# Substitutions in a nanobody modelled against ribonuclease P protein

The target was the ribonuclease P protein component from Alphaproteobacteria.

Target sequence: MIISGSDLPIIGKLRNHTEFVNVSKYGNKAIADGIILRVAKRQTYEQNVPKNEKIRLGHIVTKKIGKAVIRNKIKRKLRVAGRIILANYAKPGYDYVLISRKKIVDYPLDKINSELLILLKNTNTLKKQKIIH

Starting nanobody, numbered sequentially along the chain: QVQLQESGGGLVQPGGSLRLSCIASGRTGTLAQMGWFRQVPGKERTFVSGIHLILGDTYYVNSVKGRFTISRDRAKNTVYLQMNSLKPEDTAVYYCAARNLVTGRGYWGQGTQVTVSS

All structures and binding outcomes reported here were computed, not measured.

## H52Y and L101Y

The starting nanobody was the first template, meaning the best design so far. Its CDR2 His52 grazed target Leu117, and CDR3 Leu101 packed against target Ile85, Tyr89 and Asn113. Modelled with the target, the mutant was seemingly a far weaker binder. It had no reliable pose; either tyrosine may have crowded the interface.

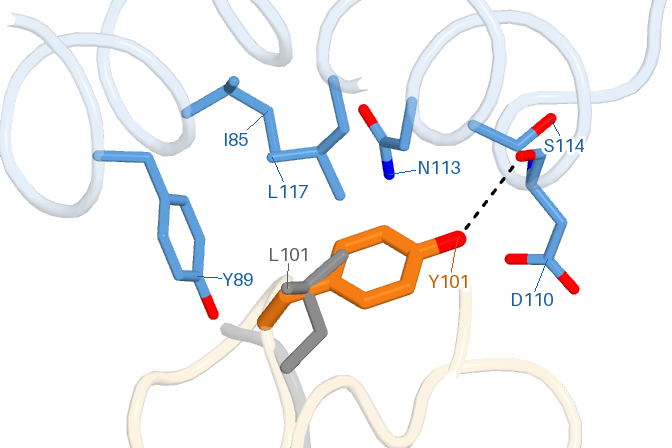
L101Y near target Ile85, Tyr89, Asn113 and Leu117, with the old side chain gray, the new one orange and target residues blue. Each close-up shows one of several predicted models, with close polar atoms joined by dashes; a bond that most other predictions lack is treated as absent in the text.

## H52D and Y59I

Both substitutions lay in CDR2, where His52 brushed target Leu117 and Tyr59 rested on target Ile131. The mutant was expected to bind more weakly than the template. Its placement was uncertain, and an aspartate beside a hydrophobic leucine may have been costly.

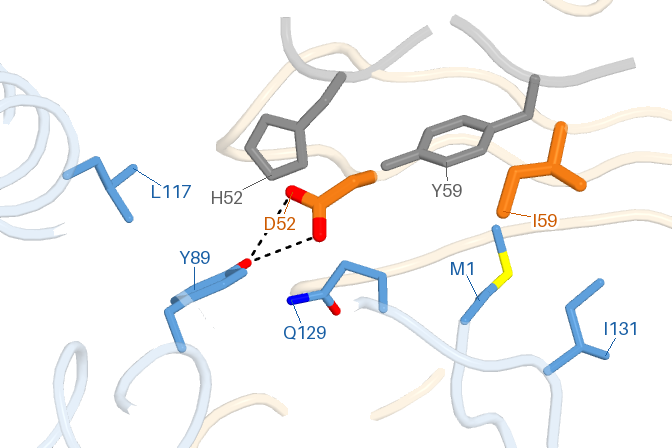
H52D and Y59I with target Met1, Leu117 and Ile131.

## Q33L and H52N

CDR1 Gln33 had no consistent target contact, while His52 lightly touched target Leu117. Relative to the template, predicted binding deteriorated. No dependable complex emerged, and the sparse original contacts did not explain why.

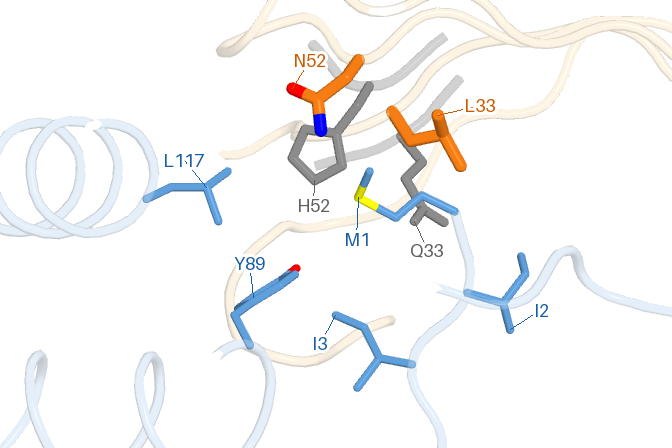
Q33L and H52N with target Met1, Ile2 and Leu117.

## T28V and T30S

Neither CDR1 threonine contacted the target steadily. The computed result was improved binding, and this mutant became the template. Val28 stayed clear of the interface and Ser30 only grazed target Asp110, but the nanobody's unchanged Arg27 gained a salt bridge to that aspartate. The pair may have helped indirectly, by repositioning the loop.

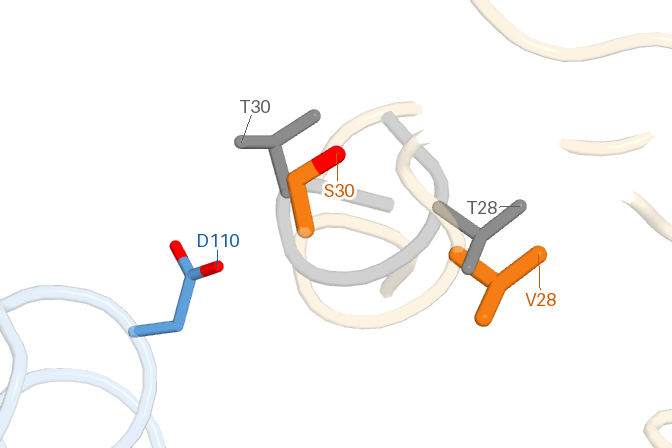
T28V and T30S with target Asp110.

## S30Q and R99P

Ser30 skimmed target Asp110, and CDR3 Arg99 lightly touched target Met1, Ile2, Ile132 and His133. Predicted affinity was far lower than the template's, with no trustworthy pose. Proline restricts the backbone and could have distorted CDR3, although S30Q may also have contributed.

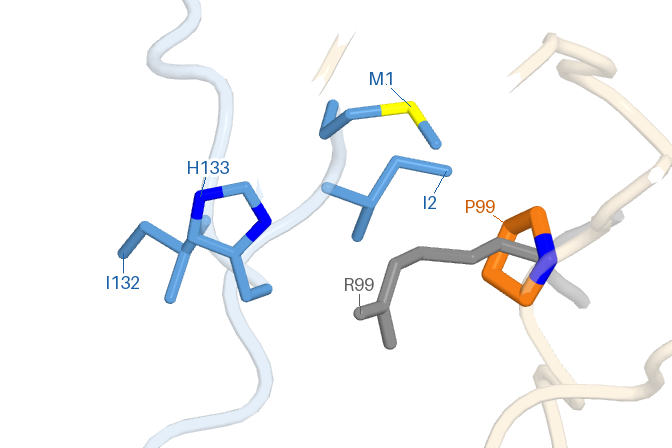
R99P overlaid on the template's pose, with target Met1, Ile2, Ile132 and His133.

## L55I, Y59W, N100L and L101H

In CDR2, Leu55 packed on target Leu117, Ile118 and Lys121, and Tyr59 on target Ile131. In CDR3, Asn100 had no steady contact, whereas Leu101 met target Ile85, Tyr89, Asn113 and Leu117 and hydrogen-bonded to Tyr89 through its backbone. The prediction was a large regression from the template. The mutant could not be placed reliably; a polar histidine in a mostly hydrophobic site was one plausible cause.

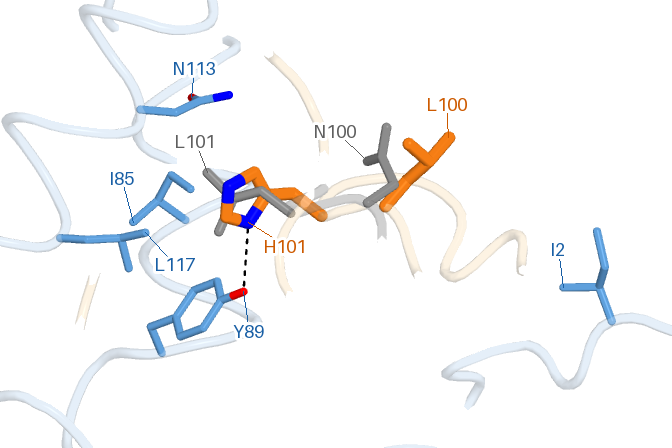
N100L and L101H with target Ile2, Ile85, Tyr89 and Leu117.

## I54Q, Y59R, L101F and T103R

CDR2 Ile54 lay against target Ser114, Leu117 and Ile118. Tyr59 and Leu101 held the contacts just described, and CDR3 Thr103 had no regular partner. In the model, this mutant appeared a much weaker binder and lacked a credible pose. Polar or charged groups had replaced two side chains that covered hydrophobic surface, which may have compounded any misfit of Phe101.

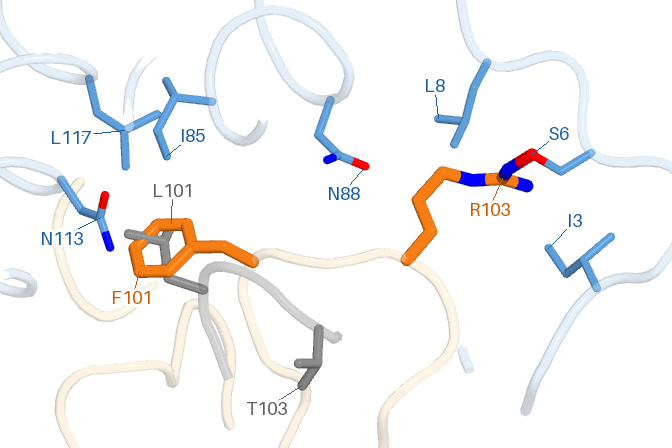
L101F and T103R with target Ile3, Ile85, Asn88 and Leu117.

## S30L, R99S, L101P and V102I

Ser30 and Arg99 made only glancing contacts, Leu101 sat by target Ile85 and Tyr89, and CDR3 Val102 packed on target Ile84. Binding was expected to be far weaker than the template's, and the pose was unresolved. Among several possible causes, proline lacks a backbone NH and could have disrupted the hydrogen bond to target Tyr89.

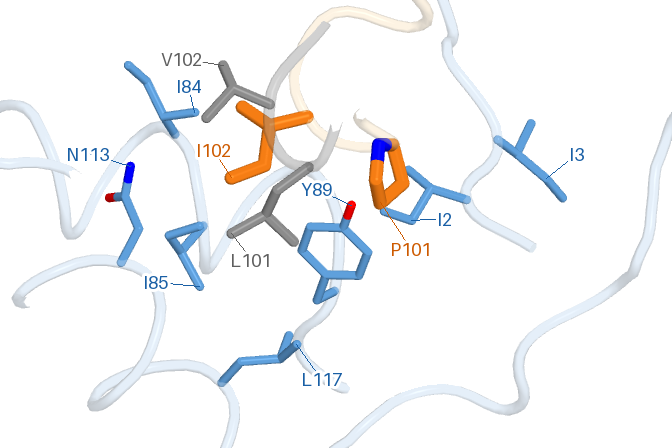
L101P and V102I overlaid on the template's pose, with target Ile84, Ile85 and Tyr89.

## Q33S and L101M

In this template, Gln33 packed on target Met1, and Leu101 on target Ile85, Tyr89, Asn113 and Leu117. Modelled binding declined. Met101 preserved all of leucine's contacts, including the backbone hydrogen bond, while Ser33 lost touch with the target. Either that lost packing or methionine's greater flexibility could account for the decline.

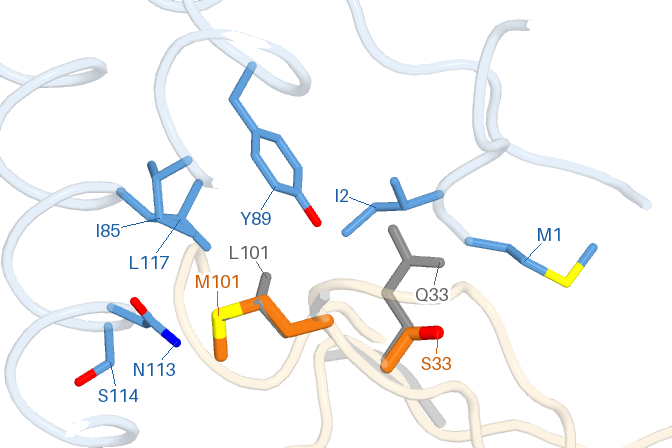
Q33S and L101M with target Met1, Ile85, Tyr89 and Leu117.

## G29S and T58L

CDR1 Gly29 just reached target Asp110, and CDR2 Thr58 had no stable contact. The calculation indicated better binding, so both substitutions were carried forward. Ser29 hydrogen-bonded to target Asp110, while Leu58 remained out of contact. A hydroxyl suits a carboxylate partner, making Ser29 the likelier contributor, though it was not tested alone.

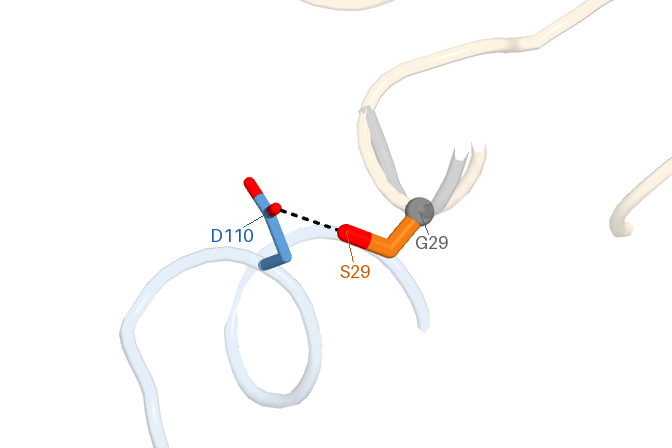
G29S beside target Asp110.

## I54L, Y59F, R99Y and L101T

Ile54 covered target Ser114, Leu117 and Ile118, and Tyr59 now had no steady contact. Arg99 packed on target Ile2, and Leu101 on target Ile85, Tyr89 and Asn113. Computed affinity fell far below the template's. No convincing pose remained, perhaps because the short, polar threonine filled leucine's site poorly while other contacts were also being reshaped.

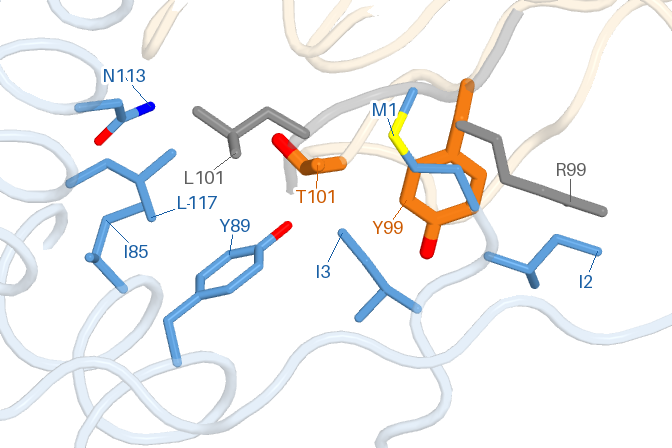
R99Y and L101T overlaid on the template's pose, with target Ile2, Ile85 and Tyr89.

## I54Y and L101W

These substitutions put aromatic rings in place of Ile54, on target Ser114, Leu117 and Ile118, and Leu101, on target Ile85, Tyr89 and Asn113. The mutant was predicted to be a major step back. It had no well-defined pose, suggesting that at least one of these helical sites could not accommodate the bulk.

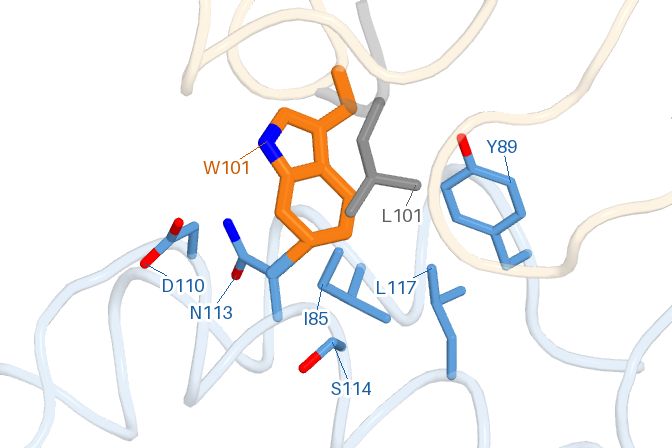
L101W with target Ile85, Tyr89, Asn113 and Leu117.

## S29T and Y59L

Ser29 hydrogen-bonded to target Asp110, and Tyr59 lacked a consistent partner. The modelled mutant seemed about equal to the template as a binder, and the template was retained. Thr29 kept the hydrogen bond and added packing on Asp110, while Leu59 packed on target Ile131. Either hydroxyl residue apparently served at position 29, and the extra contacts brought no evident gain.

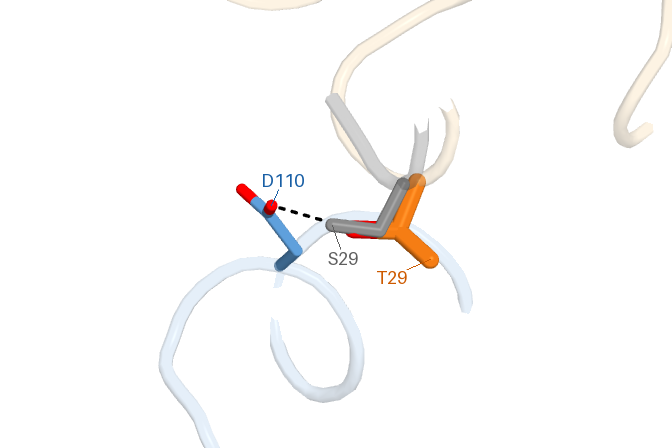
S29T beside target Asp110.

## N100G and G106L

Neither Asn100 nor Gly106, both in CDR3, engaged the target steadily. The mutant was expected to bind more strongly and replaced the template. Gly100 made no steady contact either, and Leu106 merely brushed target Ile132 and His133. Such light contact explained little; a change in loop conformation was possible.

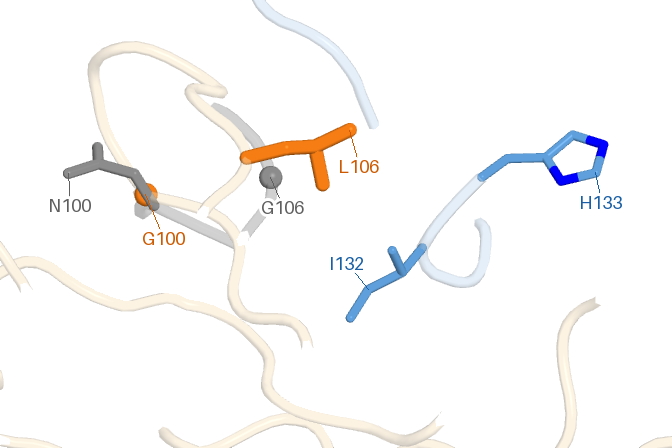
N100G and G106L with target Ile132 and His133.

## A32L, Q33F, H52N and G100V

CDR1 Ala32 and CDR3 Gly100 had no regular contacts. Gln33 now hydrogen-bonded to the backbone of target Lys130 and Ile132 and packed on the latter, while His52 grazed target Leu117 and Gln129. Predicted binding improved, and all four substitutions entered the template.

Leu32 packed on target Tyr89 and Asn52 on target Met1. Phe33 gave up the hydrogen bonds and only brushed target Met1 and Ile131. Val100 stayed out of contact, but neighboring Val102 gained packing on target Asn113. The added packing may have outweighed the lost bonds, though no substitution was isolated. H52N had fared worse alongside Q33L, so its effect probably depended on context.

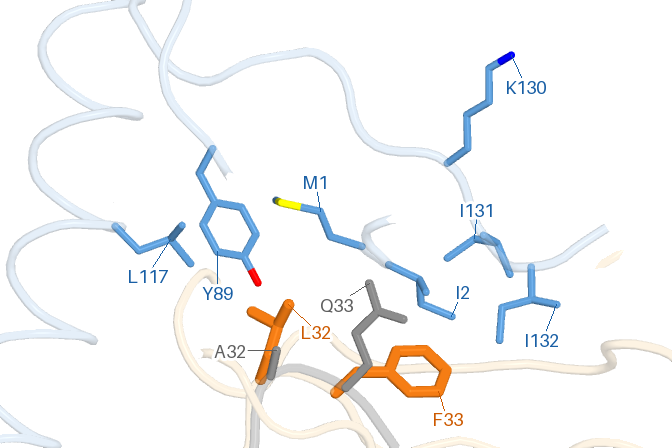
A32L and Q33F with target Met1, Tyr89, Lys130, Ile131 and Ile132.

## L32N, L55V, Y59V and R99L

All four original residues packed on the target: Leu32 on Tyr89, Leu55 on Leu117, Ile118 and Lys121, Tyr59 on Met1 and Ile131, and Arg99 on Ile2. The computed outcome was much poorer binding, without a reliable pose. Shorter or more polar side chains probably removed too much packing at once.

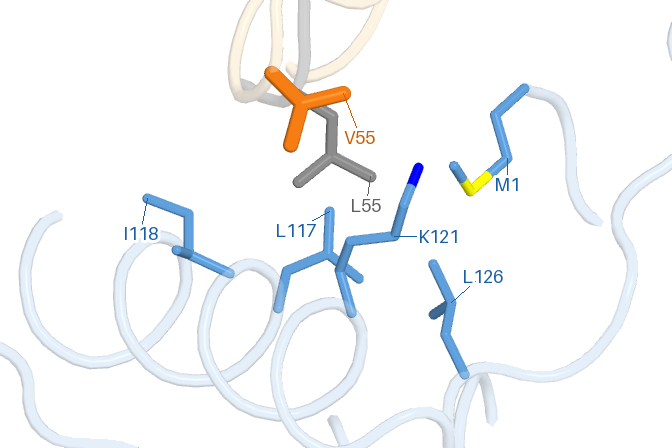
L55V overlaid on the template's pose, with target Leu117, Ile118 and Lys121.

## I54Q and Y59F

Ile54 packed on target Ser114, Leu117 and Ile118, and Tyr59 on target Met1 and Ile131. Predicted affinity was far lower than the template's. Gln54 hydrogen-bonded to target Ser114 and still met Leu117 but lost Ile118, while Phe59 kept only target Met1. Nanobody Arg27 also lost its salt bridge to target Asp110, Ser29 its packing there, and Val102 its contact with target Asn113. One new hydrogen bond apparently could not offset these losses.

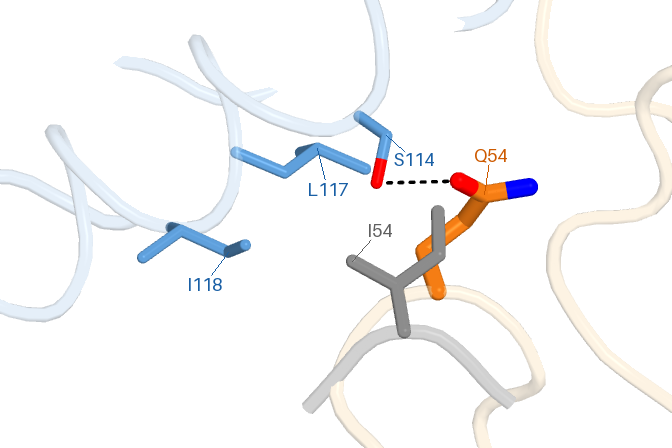
I54Q with target Ser114, Leu117 and Ile118.

## Final design and target preferences

The best design carried T28V, G29S, T30S, A32L, Q33F, H52N, T58L, N100V (by way of glycine) and G106L. It had a confidently modelled interface and was predicted to bind far better than the starting nanobody.

Final sequence: QVQLQESGGGLVQPGGSLRLSCIASGRVSSLLFMGWFRQVPGKERTFVSGINLILGDLYYVNSVKGRFTISRDRAKNTVYLQMNSLKPEDTAVYYCAARVLVTGRLYWGQGTQVTVSS

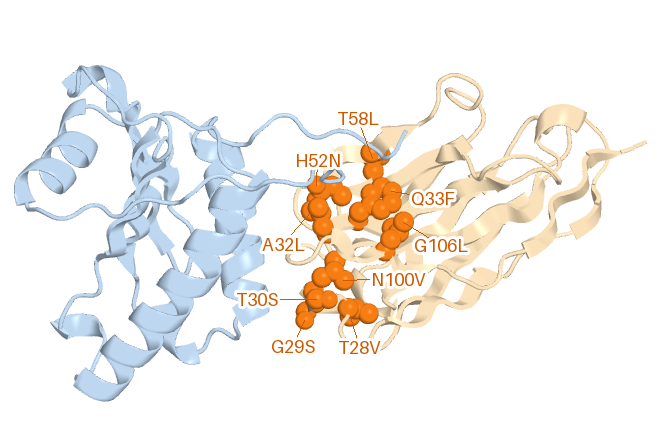
The final complex, with the target pale blue, the nanobody pale orange and side chains that differ from the start as orange spheres.

The predictions favored aliphatic side chains of moderate size on the target's helices. Nanobody Ile54 and Leu55 covered target Leu117 and Ile118, Leu101 packed on target Ile85, Tyr89, Asn113 and Leu117, and Val102 met target Ile84 and Asn113. Leu32 added packing on target Tyr89, which also hydrogen-bonded to the backbone of Leu101.

Complementary polar groups were favored around this core: nanobody Arg27 and a small hydroxyl residue at position 29 for target Asp110, and nanobody Asp57 for a salt bridge with target Lys121. Packing on the target's ends completed the interface, with nanobody Phe47 and Tyr59 on Ile131, Asn52 and Tyr59 on Met1, and Arg99 on Ile2.

Every mutant that replaced nanobody Ile54, Leu55, Arg99 or Leu101 fared worse, although each carried other substitutions too. The predictions therefore favored keeping those residues, avoiding aromatic or polar side chains at positions 54 and 101 and proline in CDR3, and seeking gains at the margins of the interface.